Mutations in a minibinder against S-adenosylmethionine decarboxylase proenzyme

An arginine near the C-terminal end of the target chain marked this site, lying on a strand where a binder helix and the loop after it converged. The target was S-adenosylmethionine decarboxylase proenzyme from Bacillaceae, possibly a single domain of it, and the binder had 63 residues. All structures and binding effects described here came from computation, and none was measured.

Target sequence: METKGFHVIIDAFNCKSSILDDAKELEKQLNHTAERLEMIVLNRSFHKFEPYGVTGTLILSTSHMSIHTWPEKNYAAIDIYTCGKKNPFHEIQNILQYLGAEYAVVYNVSRGAEYMAEQSVRIIRNEKN

Starting binder sequence: VSDLPDEYVVHVGIPASDYLAALDALVAAIDRIDPDPRTVWDVFLSEDANGNLEARLVRRPRQ

Structure prediction before any mutation:
Amino acid sequence: METKGFHVIIDAFNCKSSILDDAKELEKQLNHTAERLEMIVLNRSFHKFEPYGVTGTLILSTSHMSIHTWPEKNYAAIDIYTCGKKNPFHEIQNILQYLGAEYAVVYNVSRGAEYMAEQSVRIIRNEKN
Amino acid sequence: VSDLPDEYVVHVGIPASDYLAALDALVAAIDRIDPDPRTVWDVFLSEDANGNLEARLVRRPRQ
């Protein structure tokens, strides 16, 4: 049984506040991300906080996604863990675009029981800026 | 033949505790170094002796 996985941890900065407070839109967009990663959504849970903010999770086949938003800070924290063939790193540009984020700090970890973890930290700028 | 620098050290001059302001300044410096937003940078963040944000930047090869 393979234990290899990709874990992408995303701090998205200077996001559009209205998008970060829209639980239904965030759920829709994370489902699209899962589809592009060729993953099956097994369960989802999204909670809208008052006065601001959304917490959401998707349980995926062998994977997960989560999001936490601070619309009042224009900030979102996202993580994607997958054992699939597609590296979630390639979805970051799509994520930045639907959040309206100016940039992200992204922590990339390749994981597995068979080797020493490899990690990097990257800055990704929104191509639409 | 001149190899373009692939590594930069940026001293932001803003405390790391004012993190968003320091990051905005760092990203502005990256934009001046390479204005193509498709360029991806490996980043090694630290604090200097004065507590200001410092970054070592390594350009990733383009696809």

That arginine was the target's R125. In the starting model, the binder's first helix crossed target residues F13, Y103, V105 and I123 and formed a salt bridge to R125. The following loop offered its backbone to R125 and reached E127, and the binder's second strand paired with the target strand at V121 and I123. Each trial mutated the best design so far, called the reference, and was compared with it. Mutations always refer to the binder.

The first trial made T39V in the loop, where threonine had hydrogen-bonded to the target's R125 through its backbone. Predicted affinity stayed about level, and the reference was unchanged. Valine kept the same bond, as might be expected of a similarly shaped residue at a position that made its contact through the main chain.

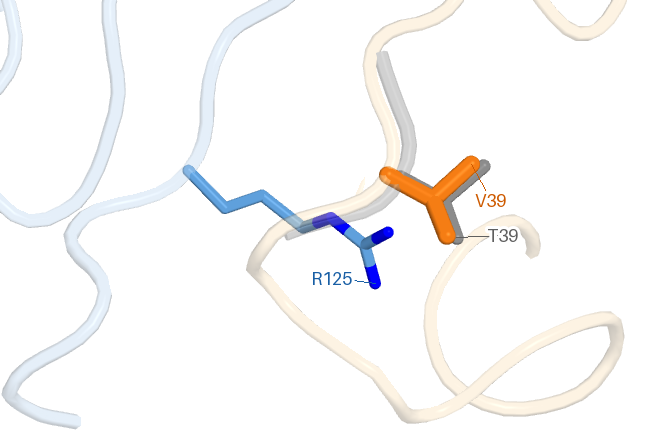
T39V is shown near the target's R125, with the old side chain gray, the new one orange and target residues blue. Here and below, any dashes link polar atoms that lie close in one sampled model; the description keeps to bonds found in a majority of the models.

The second trial combined V40I+R60N. V40, on the second strand, had rested against the target's R122 and I124, while R60, on the third, had pressed its positive charge close to that of R122. Computed binding went up, and this design became the reference. I40 kept the valine's contacts and also reached the target's F89, while N60 only grazed R122. Extra hydrophobic contact and relief of charge repulsion were both plausible causes, and the trial did not separate them.

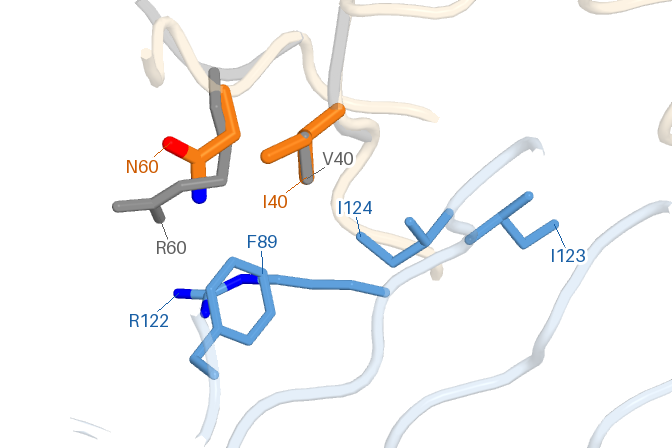
V40I+R60N is shown with target residues F89, R122, I123 and I124.

Next came D31Q+W41D+N60E. D31 had supplied the helix's salt bridge to the target's R125, W41 had paired backbone to backbone with I123, and N60 had lain at the fringe of R122. The calculation strongly disfavored the set. No reliable placement of the binder emerged, so there were no new contacts to read. Losing the bridging charge could have hurt, as could putting aspartate, a poor strand former, into the paired strand.

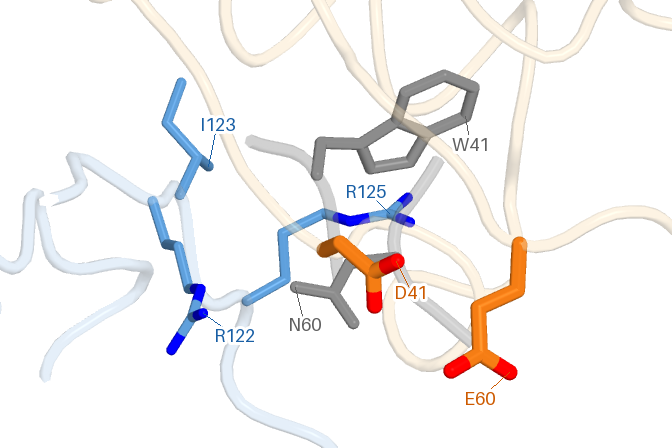
W41D+N60E, laid onto the earlier design's pose, is shown with target residues R122, I123 and R125.

In T39E+D42Y, the threonine had made its backbone bond to the target's R125, and D42, on the second strand, had formed a salt bridge with R122. Predicted affinity fell sharply, and the model could not settle on a bound arrangement. Tyrosine could not replace the aspartate's charge, which offered one explanation, though the new glutamate may have contributed.

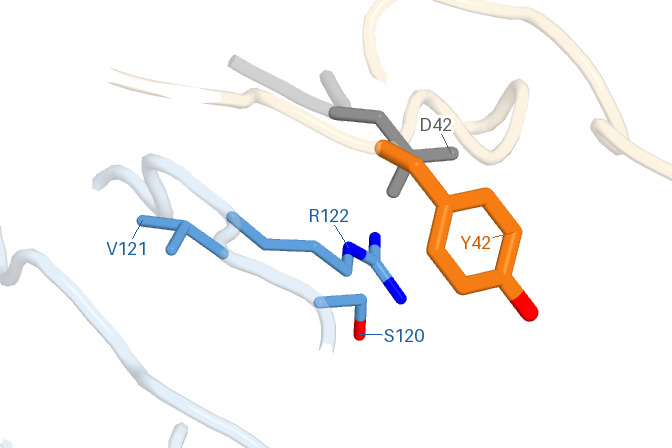
D42Y is shown with target residues S120, V121 and R122.

The fifth trial made L23R+D24I+R38V. On the helix, L23 had nestled against the target's F13, Y103 and V105, and D24 had hydrogen-bonded to N14 and Y103. R38, in the loop, had leaned on E127. Computed binding went far down, with no dependable model of the complex. The helix mutations reversed the local chemistry, putting a charge on a hydrophobic patch and a hydrocarbon beside polar partners, and either could have been costly.

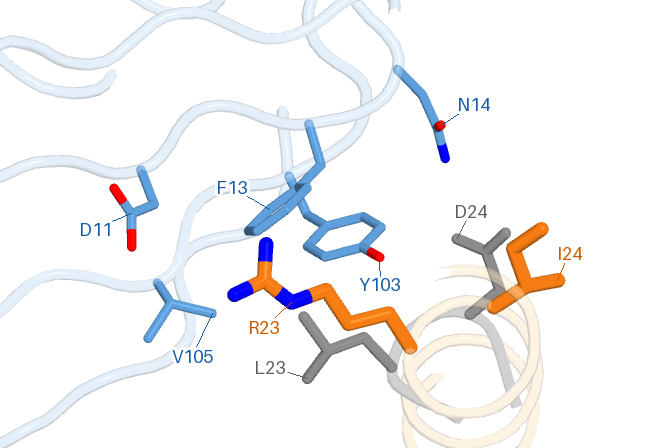
L23R+D24I, laid onto the earlier design's pose, is shown with target residues F13, N14, Y103 and V105.

P37N changed only the loop proline, which had touched the target's E127. The calculation disfavored it heavily and left the binder's position uncertain. That modest contact hardly explained so large a loss. Proline restricts the backbone, so it may have held the loop in the shape needed to meet R125.

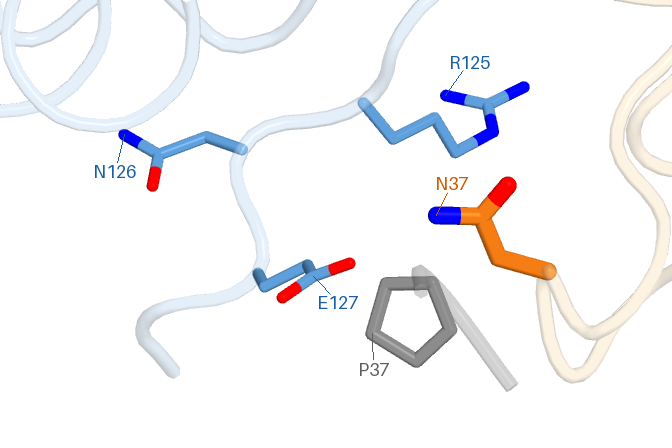
P37N is shown with target residues R125, N126 and E127.

L26I+V43F altered residues that had both touched the target's I123, L26 from the helix and V43 from the second strand. V43 had also contacted R122 and paired with the backbone of V121. Predicted affinity fell. F43 kept the pairing and added side-chain contact with V105 and V121, but I26 nearly lost I123, and the binder's T39 traded its backbone bond to R125 for a side-chain one. The ring may have crowded the interface, or the branched isoleucine may have fitted the helix less well.

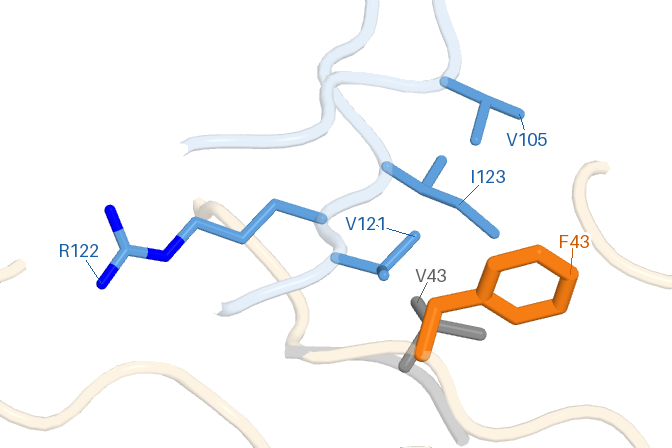
V43F is shown with target residues V105, V121, R122 and I123.

The eighth trial paired L20V+D36N. L20, on the helix, had lain against the target's F13, and D36, in the loop, had bonded to R125 through its backbone. Computed binding hardly moved, so the reference stayed. Both contacts survived, suggesting that a smaller side chain could still cover F13 and that the charge at position 36 was dispensable.

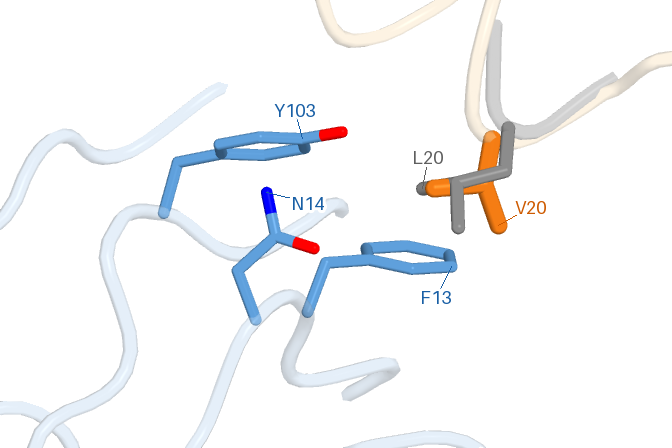
L20V is shown with target residues F13, N14 and Y103.

L20H then placed histidine at the same helix position, where leucine's only partner had been the target's F13. Predicted affinity rose, and the mutation was carried into a new reference. H20 remained against F13 and added a hydrogen bond to N14, while the binder's D24 no longer sat close to the like charge of the target's E102. A flat ring bearing polar nitrogens probably suited this spot, where an aromatic side chain adjoined an amide.

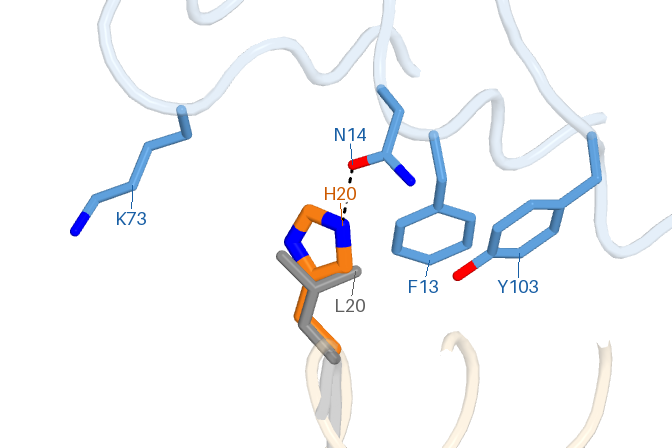
L20H is shown with target residues F13, N14, K73 and Y103.

H20T+P37D+R38Y replaced that histidine, with its contacts to the target's F13 and N14, and the loop residues that had touched E127. The combination was strongly disfavored by the calculation, which found no convincing way to dock it. Removal of the proline was a likely contributor, given P37N, so little could be inferred about threonine or tyrosine.

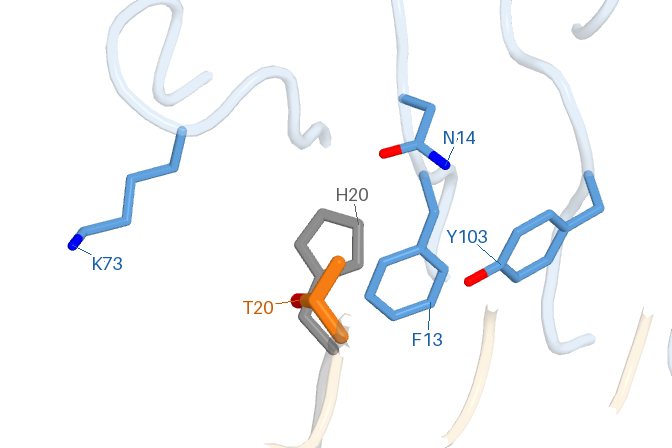
H20T is shown with target residues F13, N14, K73 and Y103.

The eleventh trial made H20Q+D31R, exchanging the histidine at the target's F13 and N14 and the aspartate that had bridged to R125. Computed binding went down. Q20 preserved the histidine's contacts and added a hydrogen bond to the backbone of K73, but R31 now set a positive charge beside R125. The binder's I30 lost touch with that arginine, and T39 again switched from a backbone bond to a side-chain one. The charge reversal was the likelier cause, although it was not tested alone.

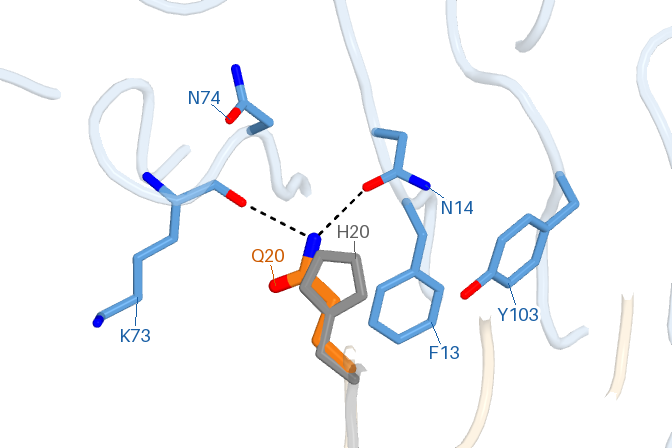
H20Q is shown with target residues F13, N14 and K73.

In L23F+V27L+R38K, the leucine had contacted the target's F13, Y103 and V105, and V27, a helical turn later, had fitted against Y103, I123 and R125. R38 had rested on E127. Predicted affinity fell steeply, and no trustworthy complex was obtained. Each mutation kept the residue's general character, so size was a suspect: the larger helix side chains may not have fitted together against the target's strands.

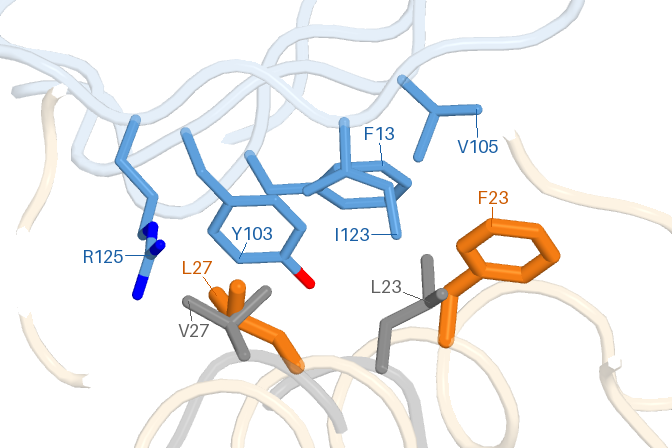
L23F+V27L is shown with target residues F13, Y103, V105, I123 and R125.

H20R+N60R put arginine in place of both the histidine at the target's F13 and N14 and the asparagine skirting R122. The calculation disfavored the pair. R20, like glutamine before it, retained F13 and N14 and reached the backbone of K73, while R60 made no lasting target contact. These contacts did not explain the loss. The flexibility of the long side chains, or the return of positive charge to the region of R122, may have played a part.

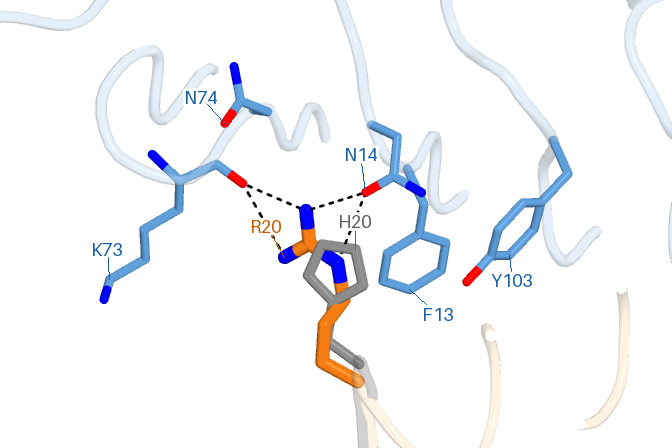
H20R is shown with target residues F13, N14 and K73.

The fourteenth trial made L23M+R38M+T39R. L23 had occupied the patch of target F13, Y103 and V105, R38 had touched E127, and T39 had made its backbone bond to R125. Computed binding went down a long way. The loop contacts persisted, but M23 lost F13 and V105 and lay against Y103 and I123. Poorer filling of the patch was a plausible reason, though the loop's altered charges could also have mattered.

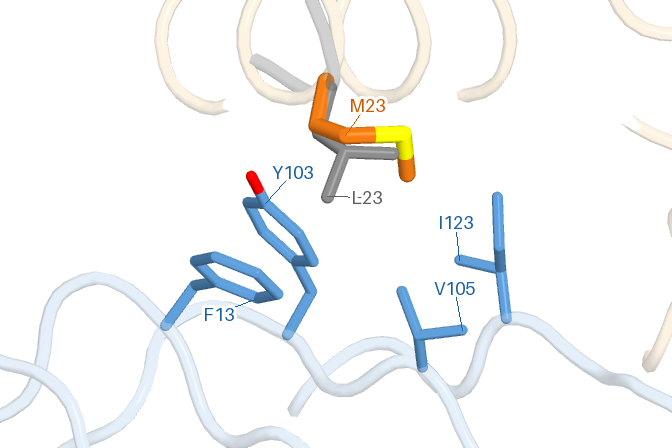
L23M is shown with target residues F13, Y103, V105 and I123.

I30F+D31N+P35V changed the end of the helix and the adjoining loop. I30 had sat against the target's I123 and R125, D31 had formed the salt bridge, and P35 had just brushed R125. A large fall in predicted affinity followed, and the binding mode was unresolved. Added bulk, a missing charge and a looser loop could each have disturbed the fit around the arginine.

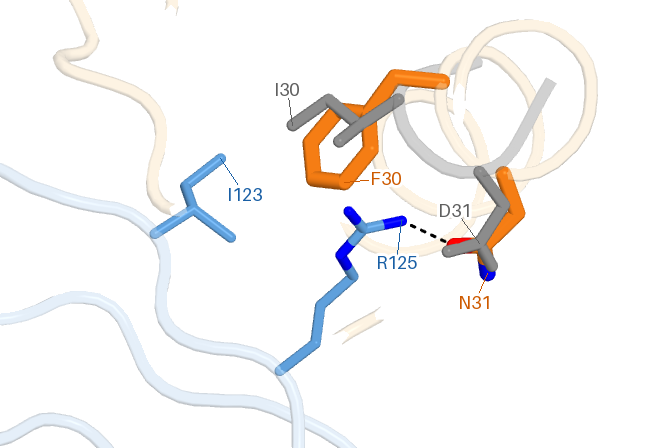
I30F+D31N is shown with target residues I123 and R125.

L23K+V27A+D34W replaced the helix residues flanking the target's Y103, along with D34, whose backbone had bonded to R125. The calculation disfavored this variant by a wide margin and gave it no credible position on the target. Lysine would have brought charge to the hydrophobic patch and alanine could have left a gap, but the loop mutation was also a possible cause.

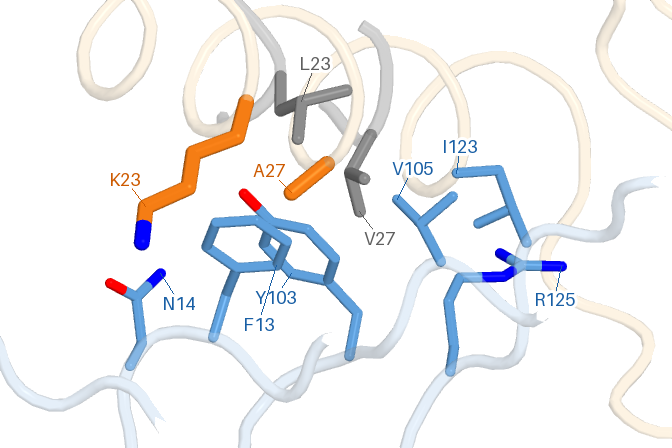
L23K+V27A, laid onto the earlier design's pose, is shown with target residues F13, Y103, V105, I123 and R125.

D34Q was tried alone, at the loop position that had offered its backbone to the target's R125. Computed binding went sharply down. The binder shifted, Q34 had no persistent partner, D36 lost its bond to R125, and I30 left both I123 and R125. New contacts from the binder's Y19 to F13, V43 to I123 and F44 to R122 did not compensate. Aspartate often stabilizes turns by bonding to nearby backbone, so its side chain may have shaped the loop without touching the target itself.

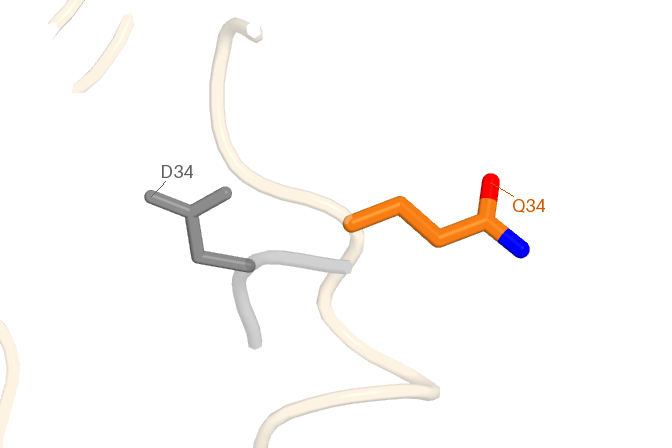
D34Q is shown with no target residue close enough to be drawn.

L23D+V27F+I30L changed the helix stripe that had run from the target's F13 and V105, past Y103, to I123 and R125. Predicted affinity fell greatly, and the modelled placement was too uncertain to interpret. Burying aspartate against a hydrophobic surface was probably unfavorable, and phenylalanine may have been too large for the valine's space.

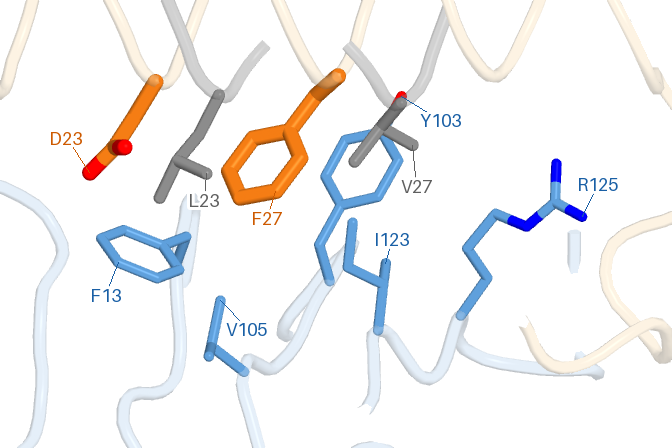
L23D+V27F is shown with target residues F13, Y103, V105, I123 and R125.

The nineteenth trial made T39V+F44Q+R62P. T39 had bonded to the target's R125 through its backbone, whereas neither F44, on the second strand, nor R62, near the C terminus, had held a regular target contact. The calculation favored the set, which became the reference. V39 kept the backbone bond, and Q44 and P62 formed no stable contacts, so the interface did not account for the gain. T39V alone had been neutral in the starting design, which hinted at an indirect effect of the other mutations on the binder's fold.

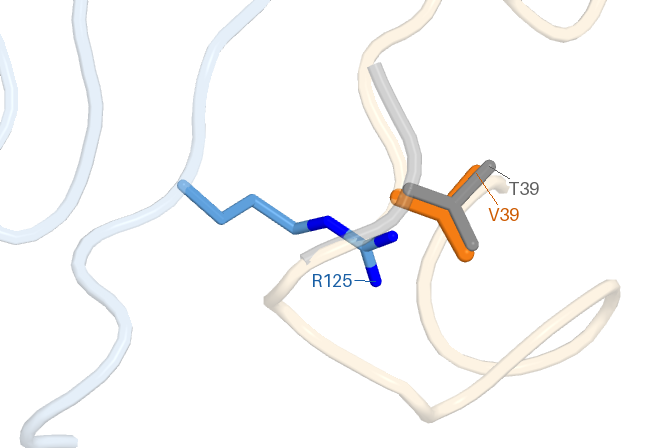
T39V is shown with the target's R125.

That design was the best overall, carrying L20H+T39V+V40I+F44Q+R60N+R62P. Its predicted affinity was far above that of the start, and its interface was modelled with confidence.

Final binder sequence: VSDLPDEYVVHVGIPASDYHAALDALVAAIDRIDPDPRVIWDVQLSEDANGNLEARLVRNPPQ

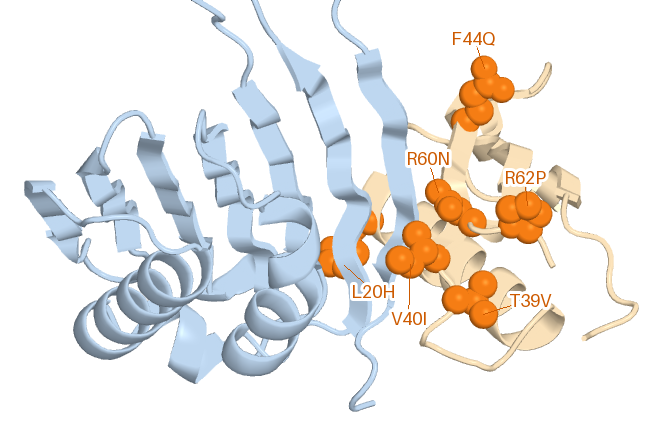
The final complex is shown with the target pale blue, the binder pale orange and the side chains that differ from the start as orange spheres.

On the binder's helix, the predictions favored histidine at position 20, covering the target's F13 while bonding to N14, followed by a hydrophobic stripe of L23, L26, V27 and I30 across F13, Y103, V105 and I123. D24 supplied hydrogen bonds to N14 and Y103. Every variant that altered the stripe was disfavored, whether by charge, size or shape, although each carried several mutations.

Around the target's R125, the predictions favored a negative charge at binder position 31 and a loop presenting its backbone at positions 34, 36 and 39. D34 and P37 were the clearest residues to preserve, since a single mutation of either caused a large computed loss, whereas asparagine at 36 and valine at 39 were tolerated. Along the paired strand, the favored design kept the backbone bonds of W41 and V43, reached the target's F89 with I40, and met R122 with D42 and a neutral residue at 60. The calculations argued against placing positive charge beside either target arginine, and against assuming that added contacts meant tighter predicted binding.